# Mutating a nanobody against an archaeal chagasin family inhibitor

The nanobody studied here covers a patch of beta strands and neighbouring loops on an archaeal chagasin family peptidase inhibitor (I42). This surface offers aromatic rings, prolines and exposed backbone, with charged side chains nearby.

Target sequence: MELTKGQTLNVTLEANPSTGYSWEVVELNNNILRQIGEPEYQQISNFTSEHPVVGAPVMQNFRFEIINTGQTTLKLVYRRPWEKDAAPSNNFSVDLVVR

Starting nanobody: QVQLQESGGGLVQPGGSLRLSCIASGRTFSVSQYGWFRQVPGKERTFVSGIWARSGYAYYVNSVKGRFTISRDRAKNTVYLQMNSLKPEDTAVYYCAAFALGTGDDYWGQGTQVTVSS

The predicted pose of the binder on its target:
């Protein structure tokens, strides 16, 4: 994935909060990327509803500002935060080239 | 970053109730989930209940469903565990935990003893 300094990178991943699972960042080069804001949740089926369906999947959104040129890999894992020694339930990885 | 202080433990007869409290301070805006865990001497700490900080959605280990209720007072930055119909097997040190949004960082209290005995 090719990017330029000053762009915002959004990563949107499906999650189900009913059992404590969530996406978390495990590899981030702070010299190239800066995470901005809090990760956000959106429901896949109806994010405008005042009464979200219990147990329904949601979307986690991660936002990063591109602050320097270079090459890096961004990695996230899907796990319960108290189960760090277990293999993650899912993984996300993207290679970035910033010019 | 986040400090947690539990209270409300004690000695109670089987069938009794206790309410645990956990006061959170520091950078609590970064917390995605709070949880209650318990530990019996010589065993690993195990999950009891969790609550999502933003939505308030609560979830439980099967053995406490219907007996325990986790809740949160946002104004007081306090997480509660209401424990009803207590059994001797619920005897443990109970810990409050906070988990940072997206980073996997975790924070733990010092624990409070709960003893269920005749």
């Amino acid at each position: 994935m090719e990017l330029t300094k000053g762009q915002t990178l959004n990563v949107t991943l499906e999650a189900n909060p009913s059992t404590g699972y969530s996406w978390e960042v495990v590899e981030l080069n702070n010299n190239i990327l800066r995470q901005i804001g809090e990760p956000e949740y959106q429901q896949i089926s109806n994010f405008t509803s005042e009464h979200p369906v219990v147990g329904a999947p949601v979307m986690q959104n991660f936002r990063f500002e591109i602050i320097n040129t270079g090459q890096t890999t961004l990695k996230l894992v899907y796990r319960r935060p108290w189960e760090k020694d277990a293999a993650p339930s899912n993984n996300f990885s993207v290679d970035l080239v910033v010019r | 970053q986040v400090q947690l202080q539990e209270s409300g433990g004690g000695l109670v007869q089987p069938g009794g109730s206790l309410r645990l409290s956990c006061i959170a301070s520091g950078r609590t805006f970064s917390v995605s989930q709070y949880g209650w865990f318990r530990q019996v001497p010589g065993k690993e700490r195990t999950f009891v209940s969790g609550i999502w900080a933003r939505s308030g959605y609560a979830y439980y280990v099967n053995s406490v469903k219907g007996r325990f209720t986790i809740s949160r007072d946002r104004a007081k930055n306090t997480v509660y565990l209401q424990m009803n119909s207590l059994k001797p097997e619920d005897t443990a040190v109970y810990y409050c935990a906070a988990f940072a949004l997206g980073t996997g960082d975790d924070y733990w209290g010092q624990g409070t003893q709960v003893t269920v005995s005749s």

Residues are numbered sequentially along each chain, without an antibody numbering scheme. Nothing here is measured: the structures are computed, and every effect on binding is a judgement of a predicted interface.

Initially, the binder's Q33 (CDR1) and W52, Y57 and Y59 (CDR2) gather around target loop P17–G20. Framework residues F37 and F47 join F99 (CDR3) around the target's W82, while the rest of CDR3 reaches target V25, E38, P39 and K84. Each candidate is made from, and compared with, the best design so far.

1. S30R with L101G is predicted to leave binding about the same. In CDR1, position 30 gives up a faint contact with target E38, while glycine removes the leucine that lay against target E38 and P39. The pose shifts and binder D106 gains a salt bridge to target K84, perhaps offsetting the losses. The starting design stays.

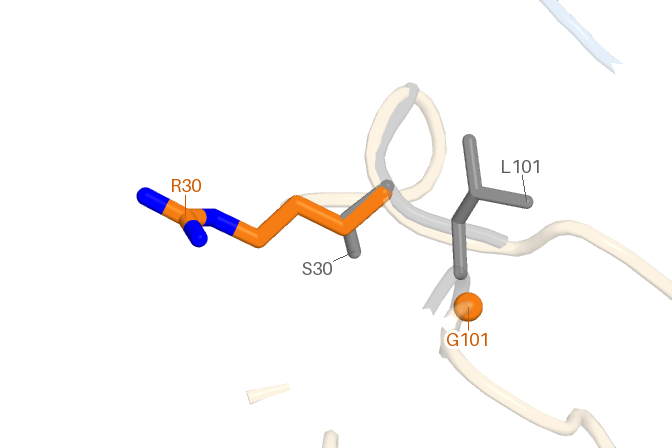
L101G and S30R, with the old binder laid onto the new pose, old side chains gray and new ones orange; target residues, blue elsewhere, are too distant to draw. In every panel, a dashed line is a polar contact in that particular model; a bond that most other predictions lack is treated as absent in the text.

2. S32G is expected to help, and it is carried forward. Neither residue at this CDR1 position keeps steady contact with the target, so contacts do not explain the gain. Glycine may let the loop adopt a more suitable shape.

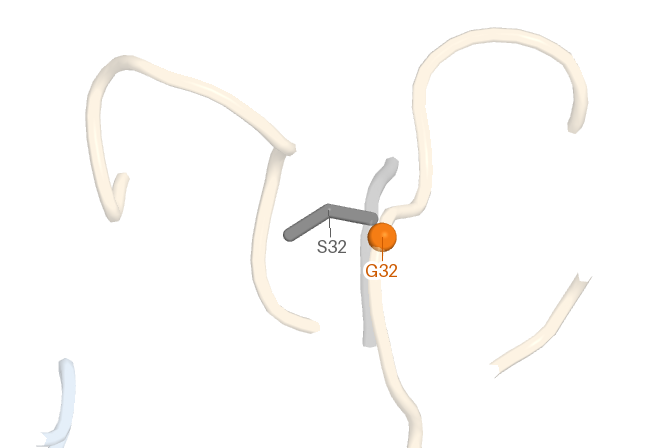
S32G, with no target residue near enough to draw.

3. W52F with G102K is predicted to diminish binding sharply, and both are dropped. Binder W52 had hydrogen-bonded to the target's P17 backbone and spread across to Y41, while G102 paired with the backbone of target V25. The candidate cannot be placed reliably. Phenylalanine lacks tryptophan's ring NH and lysine may crowd CDR3, so either could be responsible.

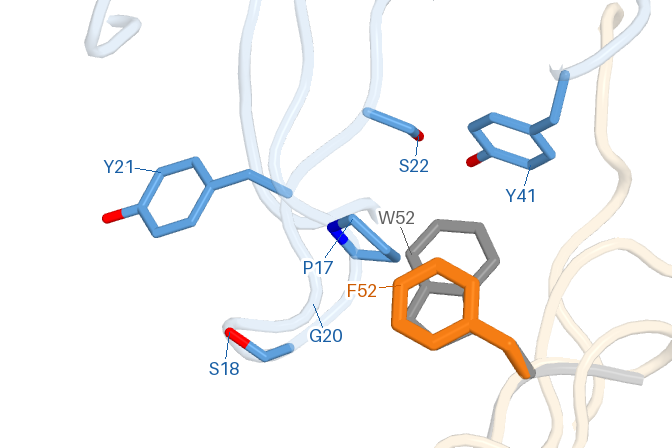
W52F laid onto the earlier pose, beside target P17, G20, S22 and Y41.

4. Y59E with G102T is expected to make a much weaker binder, and is discarded. The tyrosine had rested against target S18, T19, G20 and W82. No dependable pose emerges, but glutamate is plausibly a poor substitute for that broad ring, and branched threonine may disturb the backbone bond to target V25.

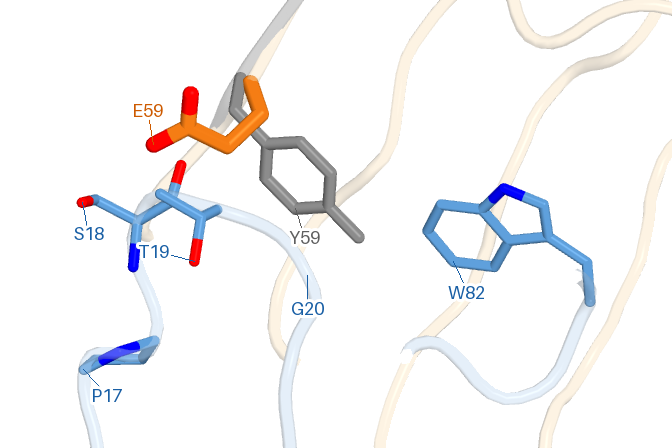
Y59E laid onto the earlier pose, near target P17–G20 and W82.

5. The candidate with S55Q and G102V is predicted to bind worse and is not kept. In CDR2, Q55 grazes target Y41, where serine had no steady contact. V102 meets target Q35 and P39 but loses glycine's backbone hydrogen bond to V25, possibly an unfavorable trade.

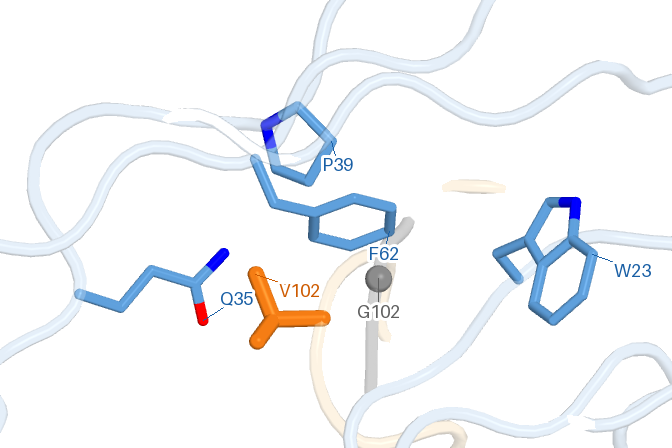
G102V among target W23, Q35, P39 and F62.

6. F29M with S55V is predicted to boost binding greatly, and both are kept. Position 29 loses a marginal contact with target E38, while valine settles against target Y41, which serine did not engage. Binder R54 gains hydrogen bonds to that tyrosine, and W52 trades target G20 and Y21 for V58. Nonpolar contact with the tyrosine ring is a likely contributor, though neither mutation is tested alone.

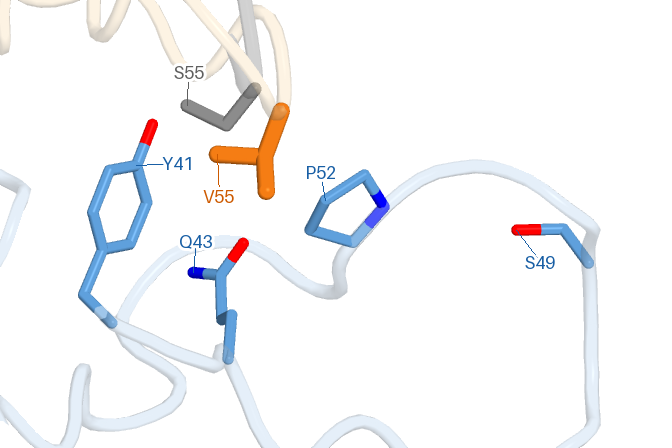
S55V with target Y41, Q43, S49 and P52.

7. Q33D with L101V is expected to hurt badly, so neither stays. Q33 had hydrogen-bonded to the backbone of target G20, and L101 lay along target P39, E40 and Y41. The new binding mode is uncertain. Both replacements are shorter, and aspartate cannot donate a hydrogen bond as glutamine does, which may matter here.

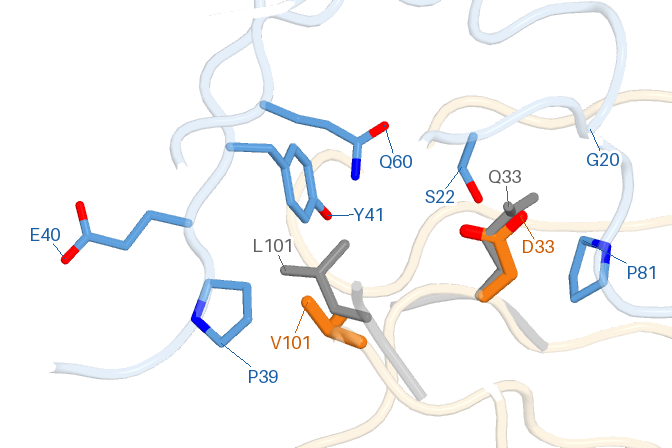
L101V and Q33D laid onto the earlier pose, near target G20, S22 and P39–Y41.

8. With V55M and F99Y, the nanobody is predicted to bind far worse, and the pair is rejected. Methionine extends beyond target Y41 to P17 and V58, while Y99 retains phenylalanine's contacts with target P81 and W82. However, binder W52 loses V58, and R54 and Y57 also shed contacts. Methionine may displace its neighbours, or the added hydroxyl may suit a nonpolar site poorly.

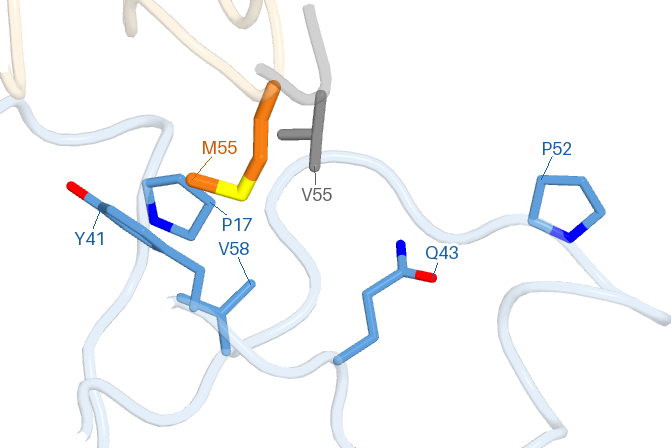
V55M beside target P17, Y41, Q43 and V58.

9. Y57I with L101P is expected to give a stronger binder, which becomes the best design so far. Position 57 keeps target P17 but exchanges S18, V54 and G55 for Q43. Position 101 moves from target P39–Y41 to E24 and F62, and its backbone now bonds to V25. Proline may steady CDR3 in this arrangement. Binder Q33 and W52 gain contacts, although R54 and V55 lose interactions with target Y41.

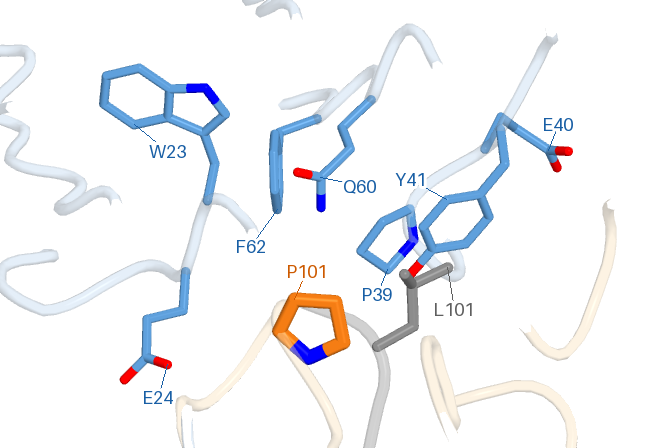
L101P with target E24, P39, Y41 and F62.

10. I57H with G102A is predicted to boost binding, and both go forward. Histidine preserves the contact with target P17 and adds hydrogen bonds to S18 and Q43, which isoleucine's side chain cannot make. Alanine keeps the backbone bond to target Q35 and adds contact with P39. Either could help, as could binder V55 returning to target Y41 and framework W108 reaching target W82.

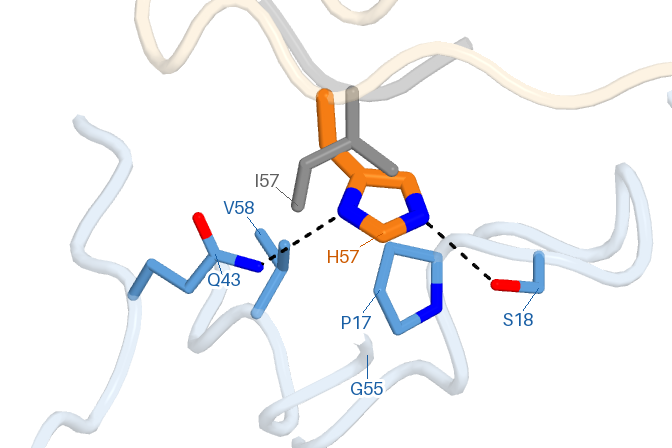
I57H among target P17, S18, Q43 and V58.

11. G32D alone is expected to hurt severely, so glycine stays. Where glycine only brushed target Y41, aspartate presses against it and hydrogen-bonds to both Y41 and S22. Yet binder Q33 loses its own bond to S22, and W52 loses target A15 and Q60. The new bonds may not repay the cost of burying a charge and unsettling neighbours.

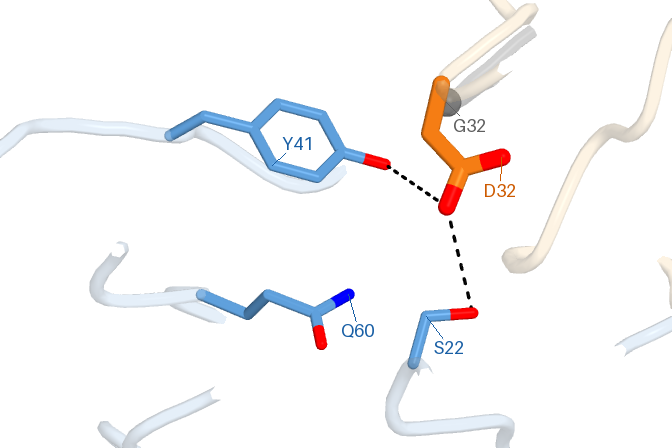
G32D beside target S22, Y41 and Q60.

12. F99V with A102Y is predicted to bind much worse and is set aside. F99 had leaned on target P81 and W82, with A102 against Q35 and P39. Without a trustworthy pose, the explanation is tentative: valine may leave a gap at the first site while tyrosine overfills the second.

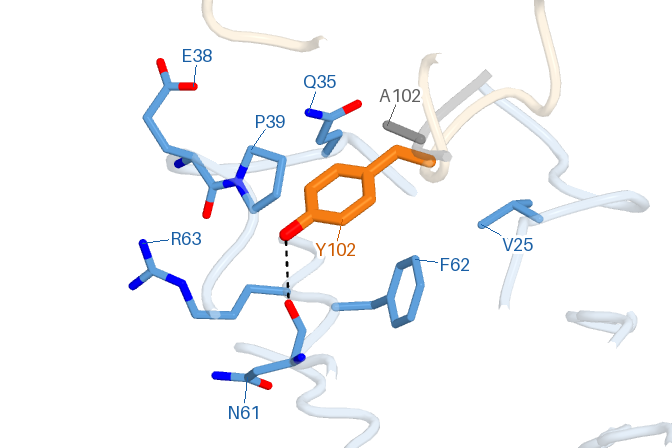
A102Y with target V25, Q35, P39 and F62.

13. G32P with Y59H is expected to yield a far weaker binder, and neither is retained. G32 had sat lightly against target Y41, and Y59 covered target S18 and G20. The candidate's placement is unresolved. Proline may forbid a backbone shape that glycine allows, and histidine may cover the target loop less well.

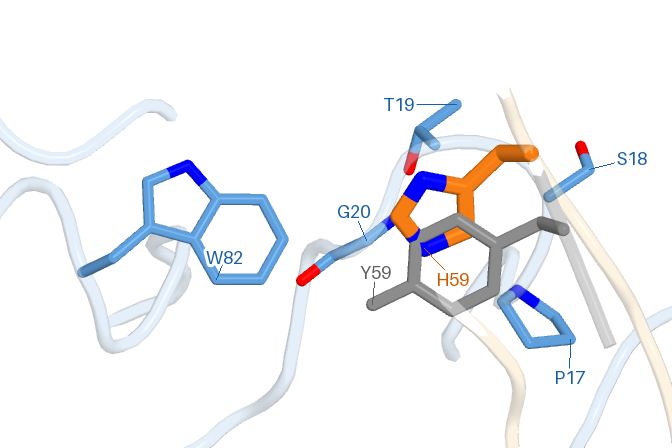
Y59H near target P17–G20 and W82.

14. S30Y with Y59R is predicted to diminish binding greatly, and both are dropped. Y30 makes fuller contact with target E38 than serine did. R59 keeps target S18 and trades G20 for T19, bonding to its backbone, but brings positive charge close to target R80. Repulsion may contribute, along with lost hydrogen bonds from binder H57 and A102.

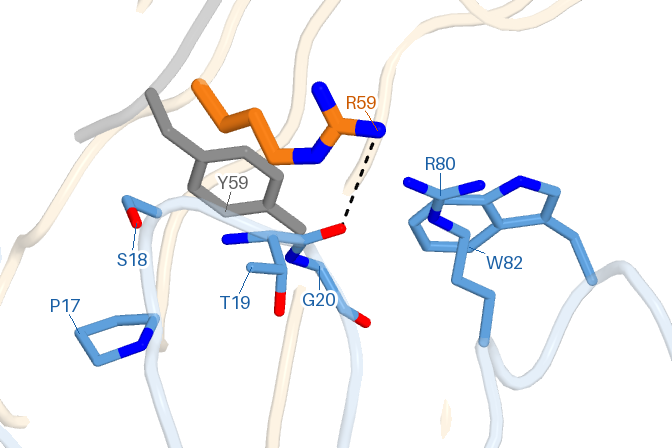
Y59R beside target S18, T19, R80 and W82.

15. D106S is expected to make little difference, and the best design so far is unchanged. This CDR3 position loses its salt bridge to target K84, leaving only glancing contacts with K84 and P81. The bridge apparently adds little, as is common when water competes for charged groups.

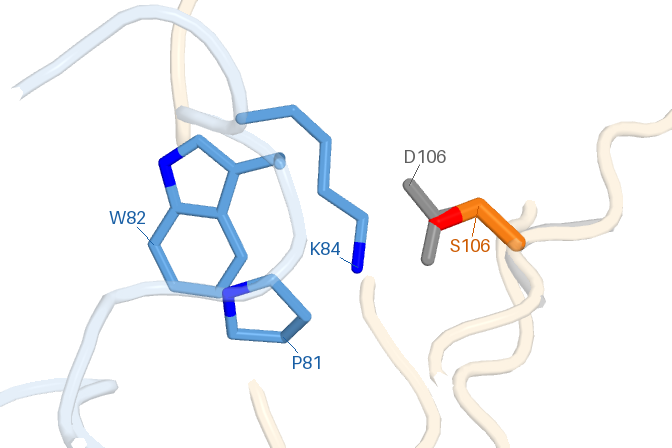
D106S with target P81, W82 and K84.

16. A102Y with D106A is predicted to bind far worse and is discarded. Tyrosine reaches past target P39 to E38 and F62, and its backbone bond switches from Q35 to V25. A106 loses the salt bridge, while binder W52 and H57 also lose interactions. Since D106S removed that bridge harmlessly, the bulky tyrosine is the likelier cause.

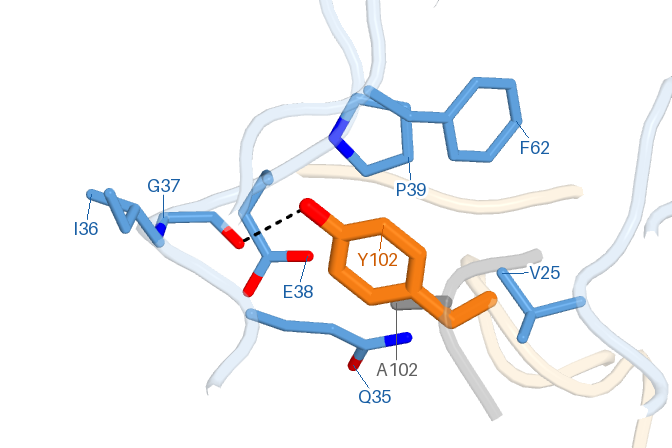
A102Y among target V25, Q35, E38, P39 and F62.

17. F99I with A102P is expected to hurt greatly, so neither is adopted. No convincing complex is predicted. Isoleucine lacks the flat ring that met target P81 and W82, and proline, with its constrained backbone and missing NH, may break position 102's bond to target Q35.

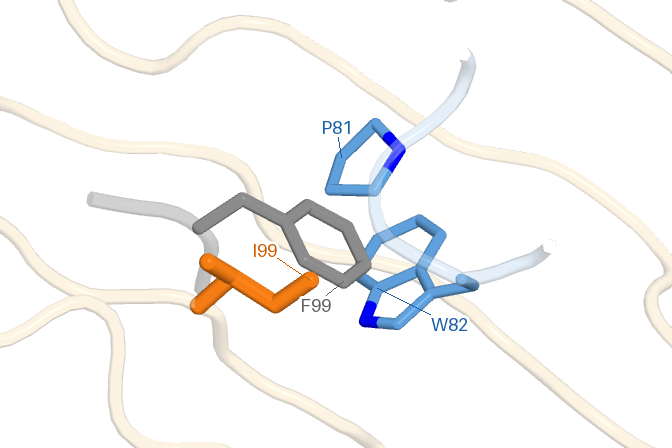
F99I beside target P81 and W82.

18. V55Q with A102Y is expected to be a much weaker binder and is not kept. Glutamine retains valine's contact with target Y41 and bonds to its backbone, but leaves Q43. Tyrosine spreads onto target E38, F62 and F64, exchanging the Q35 hydrogen bond for one to the R63 backbone. Binder W52, H57 and W108 all lose interactions, again suggesting that bulk here disturbs distant parts of the interface.

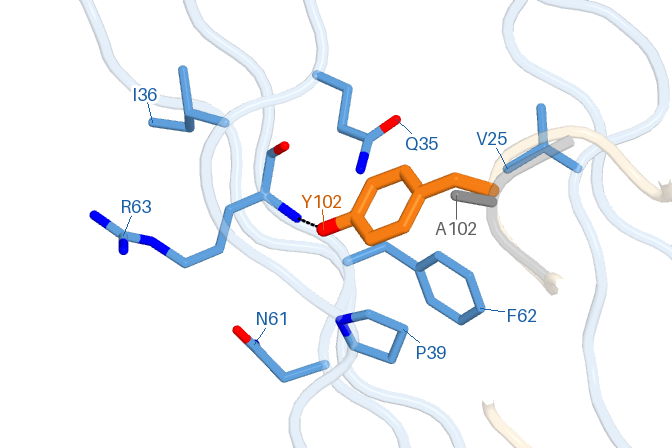
A102Y with target Q35, P39, F62 and R63.

The best design overall is candidate 10, which carries F29M, S32G, S55V, Y57H, L101P and G102A and is predicted to bind far better than the starting nanobody.

Final sequence: QVQLQESGGGLVQPGGSLRLSCIASGRTMSVGQYGWFRQVPGKERTFVSGIWARVGHAYYVNSVKGRFTISRDRAKNTVYLQMNSLKPEDTAVYYCAAFAPATGDDYWGQGTQVTVSS

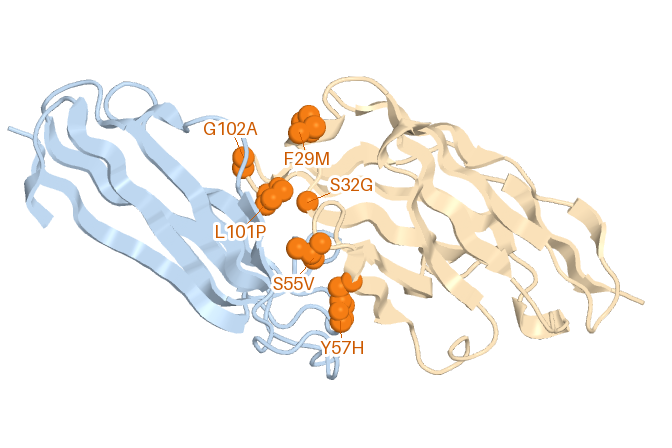
The final complex, with the target pale blue, the binder pale orange and side chains that differ from the start as orange spheres.

The predictions favor aromatic side chains at two sites: binder W52 and Y59 around target loop P17–G20, and binder F99, supported by framework F37, F47 and W108, around target W82. Every candidate replacing W52, Y59 or F99 fares far worse, although each carries a second mutation. Nearby, the favored binder has a compact nonpolar V55 against target Y41, and hydrogen-bonding side chains at Q33, for target S22, and H57, for target S18 and Q43.

Elsewhere, the predictions favor small residues and backbone fit: glycine at binder position 32, proline at 101 and alanine at 102, the latter two bonding through their backbones to target V25 and Q35. The salt bridge from binder D106 appears optional. The predictions argue against aspartate at 32 and, less directly, against anything larger than alanine at 102 or positive charge near target R80. On this surface, a new contact seems worthwhile only when it outweighs what it displaces.